# Editing a nanobody against the protease homolog ARB_00849

The target is probable neutral protease 2 homolog ARB_00849 from *Arthroderma benhamiae*.

Target sequence: TNIDTSSCTQGQLDALEGALYNSAALAQAAAEAAPSNLNTVAEFFKSTSSSTVNTIVSRLQSVASESSYVDYGSTTYYCTDSMNGCSPGVLAYTLPDQNLIFNCPIYYSDLPALAQSCYEQDQATTTLHEMTHNSAVVSPFCDDLGYGYEDATSLSAAQAIQNADSYALFANGKLILHLHEKSGF

Starting nanobody, numbered sequentially: EVQLVESGGGLVKPGGSLRLSCAASGFTFSDYRMAWFRQAPGKEREFVSAIRIGGITNYADSVKGRFTISRDNAKNSLYLQMNSLRAEDTAVYYCAATIYRRLLKGDGIPYNYWGQGTLVTVSS

Modelled complex:
């Protein structure tokens, strides 16, 4: 991920670099957990087929790879809103064909670096969510069909596999820690 | 300046057809998910259909098989072909655009930009 540092205060840059590090770790851990936790895969993605599991793993691995290094990859990440995509309630947004991600003010003011509970939002999984919208990272890139646990887990299999927030919720740090303890991997 | 301008609404008999258009300007059209919504008198605005670049489409159950959404990225235009129209399809139809984004938990439908609407009346 390439950060446009001219868009960043030092505090915003520190938060974004931390979120990229955490997003990479969570995406990799979620990819590793999915094959051994099919009940949870079914909960979020409504299918446990090998095709579904392989798609989830591949997409999470791509997000992990893209988020792992600054000054590397296809994404350009802005700390602030230079394309007027922010409005009340928007944490971050993406221009998929240009592979651009932008954080909004509430990304910094309203989100912790990492959530303290399952299904809660944080900077890491918000960055992970936006990475799934980029065409160079996830193909085909994800849509926004449902946000939050209830809406995302109400989607059909065909919807959930293409829903950005389903990947972010599945990669929640507290959930992943729980799955890792159960699976013994 | 973002603008979405609908056209093609009108009066049509049950079983008839109409084609709605939405002309877009002020943004990179191909980066946006485009949608149609509708609002009947006294009802809340409801989702009709959405499309992104690459042709992936979604439809409300009430319109599946009768309505077809399409986009022409070269012309910055969104379309809705409406066939087999019924009285319950009578509404103001809105073009909408959204960027791909994450919303704070608990927020509503996430469309940034809306057109002014075009009236479709299905009546004998």
């Amino acid at each position: 991920t390439n950060i446009d540092t001219s868009s960043c205060t030092q505090g915003q840059l520190d938060a974004l670099e931390g979120a990229l590090y955490n997003s990479a770790a969570l995406a990799q851990a979620a990819a590793e957990a999915a094959p051994s936790n099919l009940n949870t895969v079914a909960e979020f993605f409504k299918s446990t087929s090998s095709s579904t599991v392989n798609t989830i793993v591949s997409r999470l691995q791509s997000v992990a790879s893209e988020s792992s290094y600054v000054d590397y990859g296809s994404t350009t990440y802005y700390c602030t809103d230079s394309m007027n995509g922010c409005s009340p309630g928007v944490l971050a947004y993406t221009l998929p064909d240009q592979n651009l991600i932008f954080n909004c003010p509430i990304y910094y003011s309203d989100l912790p670096a990492l959530a303290q509970s399952c299904y809660e939002q944080d900077q890491a999984t918000t960055t992970l969510h936006e990475m799934t919208h980029n065409s160079a990272v996830v193909s085909p890139f994800c849509d926004d069909l449902g946000y939050g646990y209830e809406d995302a887990t109400s989607l059909s299999a065909a919807q959930a596999i293409q829903n950005a927030d389903s990947y972010a919720l599945f990669a929640n740090g507290k959930l992943i820690l729980h799955l890792h303890e159960k699976s013994g991997f | 300046e973002v603008q979405l301008v609908e056209s093609g609404g009108g009066l049509v008999k049950p079983g008839g057809s109409l084609r709605l258009s939405c002309a877009a300007s002020g943004f990179t059209f191909s980066d946006y998910r485009m949608a149609w919504f509708r609002q009947a008198p006294g009802k809340e605005r409801e989702f009709v259909s959405a499309i992104r670049i690459g042709g992936i489409t979604n439809y409300a159950d009430s319109v599946k098989g009768r309505f077809t959404i399409s986009r022409d990225n070269a012309k910055n235009s969104l379309y809705l072909q409406m066939n087999s129209l019924r009285a319950e399809d009578t509404a103001v139809y809105y073009c909408a655009a959204t960027i791909y984004r994450r919303l704070l938990k608990g927020d509503g439908i996430p469309y940034n930009y809306w057109g002014q609407g075009t009236l479709v009346t299905v009546s004998s």

Every structure and binding outcome here comes from computation, not experiment.

## Trial 1: R33T

R33T shortens a CDR1 arginine that hydrogen-bonds to the backbone of target D144. The predicted verdict against the parent, here the starting design, is neutral.

T33 makes no steady contact, which suggests that this hydrogen bond contributes little. The edit is not kept.

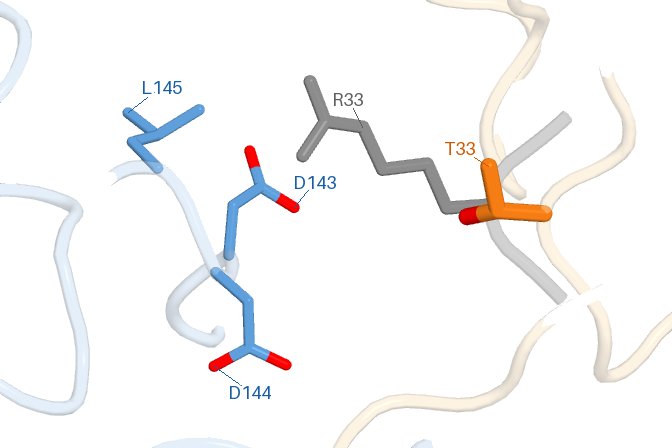
R33T near target D143, D144 and L145, with the old side chain gray, the new one orange and target residues blue. These views use one predicted model apiece and draw its polar contacts as dashes; the description keeps to bonds found in a majority of the models.

## Trial 2: N58K/Y100G/R101A

In CDR2, N58 grazes target L145. In CDR3, Y100 rests against target P96, H133, F141 and D143, and R101 against V90 and Y93. With N58K/Y100G/R101A, the binder is predicted to hold the target about as tightly as the parent does.

K58 finds no stable partner. G100 loses the ring's packing but keeps a backbone hydrogen bond to target T94, while A101 retains target Y93 and its own backbone bonds. The main chain may do much of the work here, or the edits may offset one another. The parent stays.

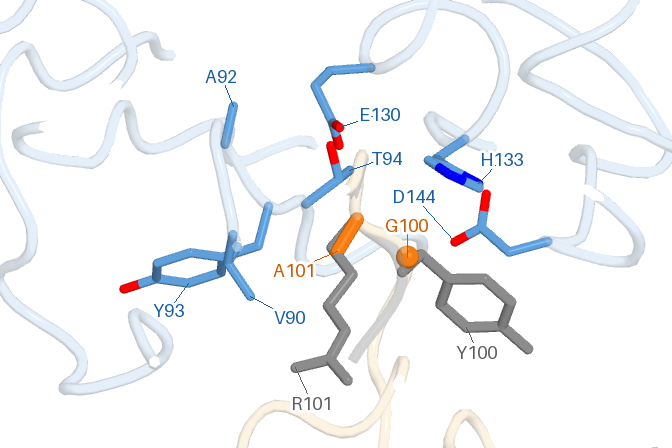
Y100G/R101A among target V90, Y93, T94, H133 and D144.

## Trial 3: N58I/I99F/L104N

Binder N58 lies at the edge of target L145, I99 contacts target G85 and Y93, and L104 contacts target G89, L91 and I106. N58I/I99F/L104N on the target is computed to be a probable wash.

I58 now packs against target L145 and F99 reaches target L95, while the polar N104 loses target I106. Hydrophobic gains and losses may cancel. None of the edits is kept.

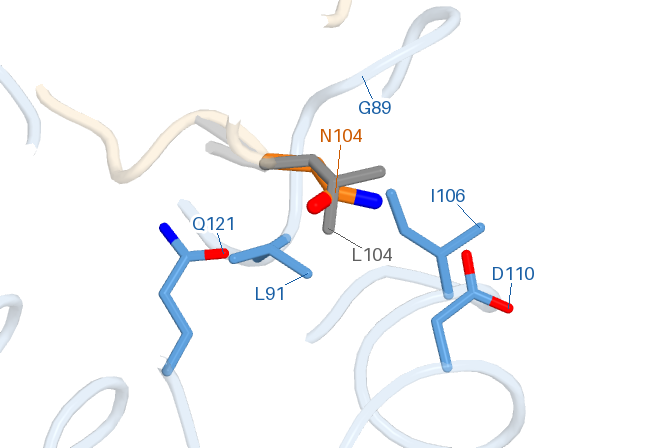
L104N beside target G89, L91 and I106.

## Trial 4: K105H

K105H replaces a CDR3 lysine whose backbone hydrogen-bonds to target Q121. In silico, the variant's affinity is on par with the parent's.

H105 keeps that bond, probably because it needs no particular side chain. The lysine stays.

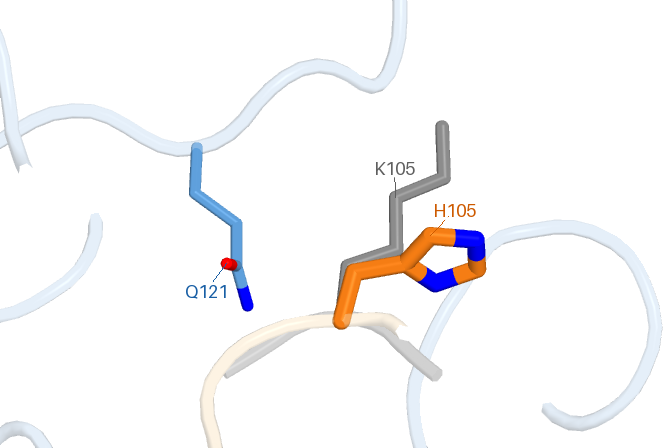
K105H beside target Q121.

## Trial 5: R101A

Here R101A is examined alone. R101 lies against target V90 and Y93, and its backbone hydrogen-bonds to target H129, D144 and Y147. Predicted binding is enhanced by the edit.

A101 gives up only V90, and binder R33 gains a salt bridge to target D144. A methyl group may let the backbone settle without having to accommodate a long, charged chain. In hindsight, the other edits in trial 2 probably mask this benefit. R101A joins the parent.

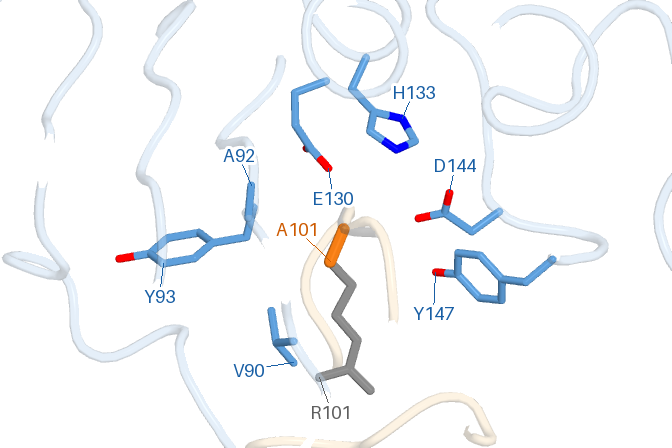
R101A among target V90, Y93, D144 and Y147.

## Trial 6: I99L

I99L moves the branch point of a side chain that touches target G85 and Y93. The computed verdict is a loss.

L99 touches the same residues, so its own contacts do not explain the result. Elsewhere, binder D31 loses target P96 and binder R33 loses its bridge to target D144, though other packing is gained. I99 stays.

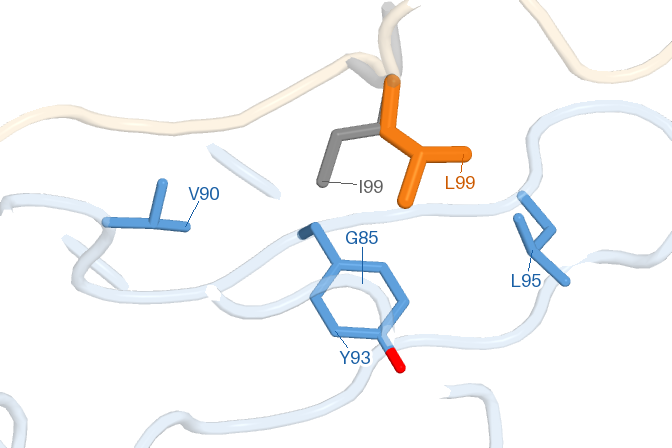
I99L near target G85, V90, Y93 and L95.

## Trial 7: L104Y

In this parent, L104 meets only target G89, through packing and a backbone hydrogen bond. With L104Y, the binder is expected to bind much like the parent.

Y104 also spreads over target L91, I106, D110 and L111, while binder K105 loses a salt bridge to target E120. The wider contact may merely offset that loss. The edit is set aside.

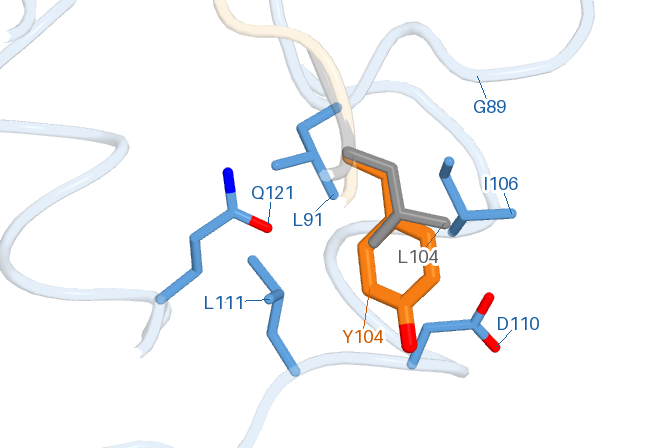
L104Y with target G89, L91, I106, D110 and L111.

## Trial 8: R33T

R33T returns on a parent in which R33 forms salt bridges with target D143 and D144 and bonds to the D144 backbone. Its modelled effect on binding is a probable slight impairment.

T33 only brushes D143, and binder D31 loses contact with target P96 and D97. The difference from trial 1 is plausibly that the arginine now has charge pairs to lose. R33 stays.

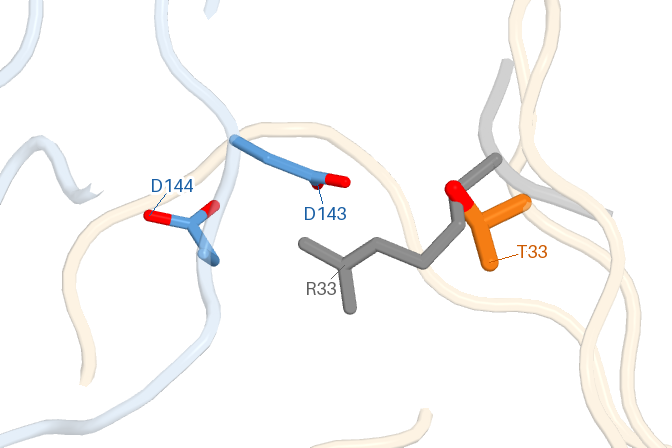
R33T beside target D143 and D144.

## Trial 9: A101T

A101T enlarges the alanine that touches target Y93 and bonds through its backbone to target H129, D144 and Y147. In silico, affinity declines relative to the parent.

T101 keeps these contacts, adding packing against target V90 and a hydrogen bond to Y147, but binder D31 loses its hold on target L95, P96 and D97. A branched side chain may fit this spot only at a cost to the surrounding interface. A101 stays.

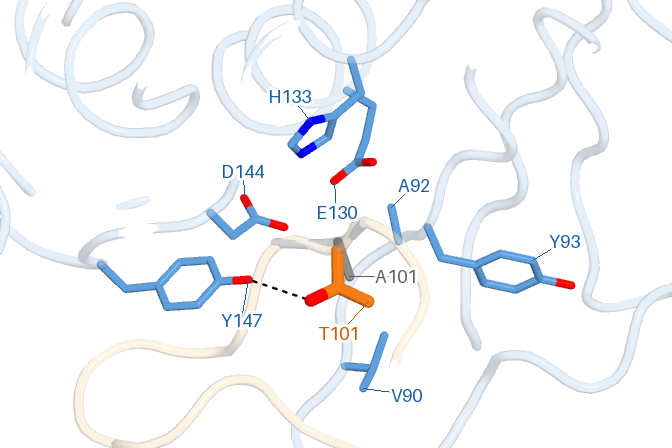
A101T among target V90, Y93, D144 and Y147.

## Trial 10: Y100K/A101F/K105S

Here Y100K/A101F/K105S is examined. Y100 covers target P96, H133, F141 and D143, A101 touches target Y93, and K105 pairs with target E120. Predicted binding is greatly diminished.

The variant cannot be placed reliably on the target, so there are no new contacts to interpret. Crowding by F101 would fit alanine's advantage over arginine and threonine, but the removed ring and salt bridge could also matter. All three edits are dropped.

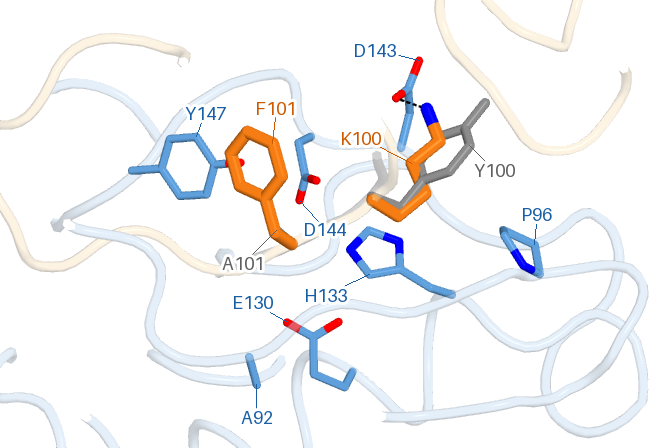
Y100K/A101F with target P96, H133, D143, D144 and Y147.

## Trial 11: I99E

I99E puts a negative charge where isoleucine contacts target G85 and Y93. The predicted verdict is a gain.

E99 touches the same pair and forms no salt bridge with the target. Binder I53 gains a backbone hydrogen bond to target D143, and binder L104 regains target L91 and I106, while binder R33 loses both salt bridges. The local contacts do not explain the gain, which may reflect a small resettling of the loops. I99E is carried forward.

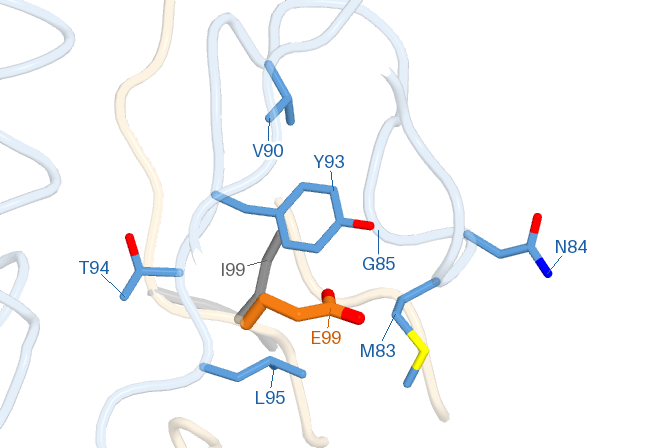
I99E near target N84, G85, Y93 and L95.

## Trial 12: R52Y

R52 in CDR2 lies against target D143 and L145. With R52Y, modelled binding is about as tight as the parent's.

Y52 keeps both contacts and adds packing against target D144 and a hydrogen bond to its backbone. The binder shifts, restoring its R33 bridge to target D143 but drawing its S30 and D31 away from target L95 to D97. One patch seems to be traded for another. The parent is unchanged.

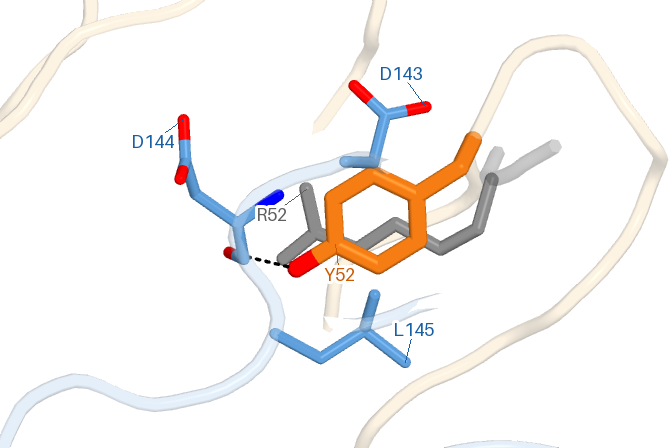
R52Y beside target D143, D144 and L145.

## Trial 13: R52F/I53Y/L103T

Binder R52 contacts target D143 and L145, I53 contacts target F141 and D143, and L103 contacts target V90 and Y147. R52F/I53Y/L103T on the target is computed to be a probable improvement.

F52 lies along target D143 to L145, and Y53 against target P140 and F141. The pose shifts, and CDR3 slips by one residue. T103 takes over the site that binder R102 holds in the starting design, pairing backbones with target L91 and A92 and hydrogen-bonding to target H129 and E130. Its neighbours follow: R102 moves into A101's former place, L104 inherits target V90 and Y147, and K105 forms a salt bridge with target D110.

A small hydroxyl side chain plausibly suits the polar histidine and glutamate, while the rings offer broad packing against the target's loop. No variant isolates any of these edits, so they share the credit, and all enter the parent.

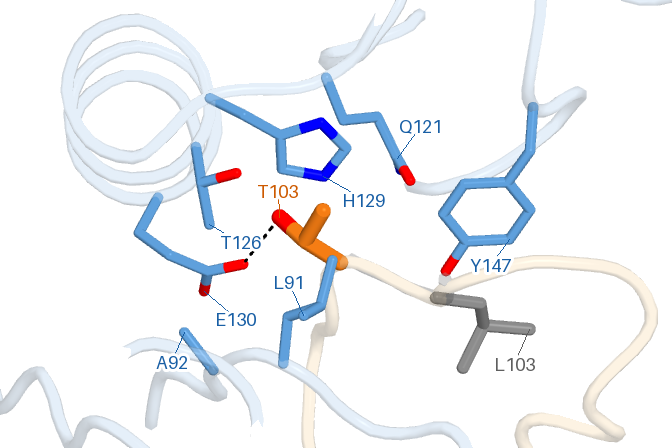
L103T with target L91, A92, T126, H129 and E130.

## Trial 14: F52Y/L104Y/K105R

F52 touches target D143 to L145, L104 touches target V90 and Y147, and K105 touches target L91, I106 and D110. In silico, the F52Y/L104Y/K105R variant's affinity roughly matches the parent's.

Y52 keeps the same partners and Y104 adds target G89. R105 exchanges target I106 for L111, and the D110 salt bridge for a bond to that residue's backbone. The larger side chains appear to do equivalent jobs, and none is kept.

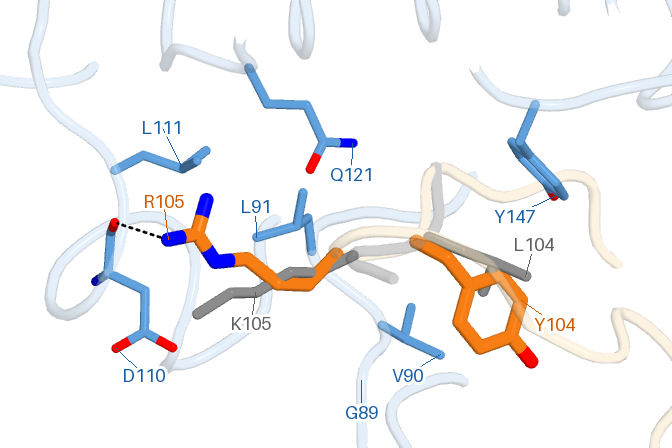
L104Y/K105R among target G89, V90, L91, D110, L111 and Y147.

## Trial 15: R33T/N58K/R102S

Here R33T/N58K/R102S is examined. R33 pairs with target D143, N58 bonds to the backbone of target L145, and R102 touches target V90. Predicted binding is essentially unaffected.

T33 loses steady contact, and K58 adds packing against L145. S102 touches target Y93 and preserves the backbone bonds to target H129, D144 and Y147, again suggesting that this site mainly holds the main chain. The parent stays.

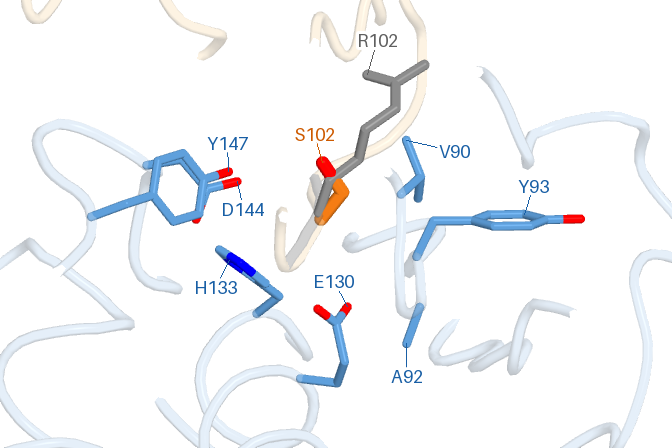
R102S among target V90, Y93, D144 and Y147.

## The best design and what the target wants

The best design comes from trial 13 and carries R52F/I53Y/I99E/R101A/L103T. It is predicted to bind far better than the start, with a confidently modelled interface.

Final sequence: EVQLVESGGGLVKPGGSLRLSCAASGFTFSDYRMAWFRQAPGKEREFVSAIFYGGITNYADSVKGRFTISRDNAKNSLYLQMNSLRAEDTAVYYCAATEYARTLKGDGIPYNYWGQGTLVTVSS

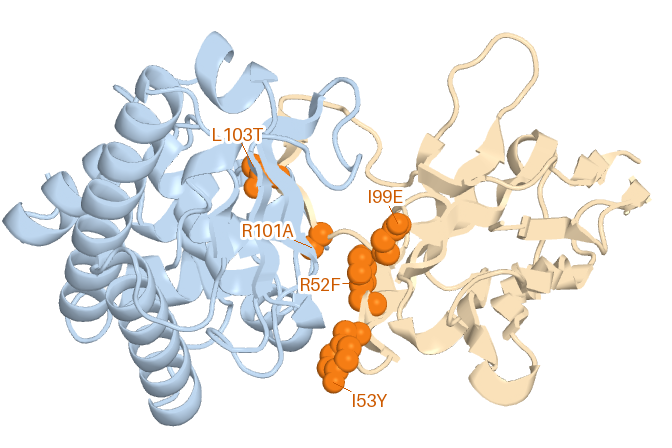
The final complex, with the target pale blue, the binder pale orange and side chains that differ from the start as orange spheres.

The predictions favor a CDR3 whose backbone pairs with the target strand from G89 to T94 and also bonds to target Q121, H129, D144 and Y147. In the final pose, aromatic Y100 covers target Y93 and L95, small A101 sits by target H133, and polar T103 meets target H129 and E130. Hydrophobic L104 rests against target V90 and Y147, and positive K105 reaches target D110.

Outside CDR3, the favored design sets rings at binder 52 and 53 against the target loop from P140 to L145, although their benefit appears only together with L103T. Binder R33 pairs with target D143, but its value is modest and depends on context. Glutamate at binder 99 is favored before the loop slips, for unclear reasons.

In the original pose, the predictions disfavor leucine at binder 99 and each side chain tried at 101 that is larger than alanine. They also give little reason to add bulk just for contacts, as tyrosine at 104 shows. Because CDR3 can slip, each side chain is best judged by the target site it actually occupies.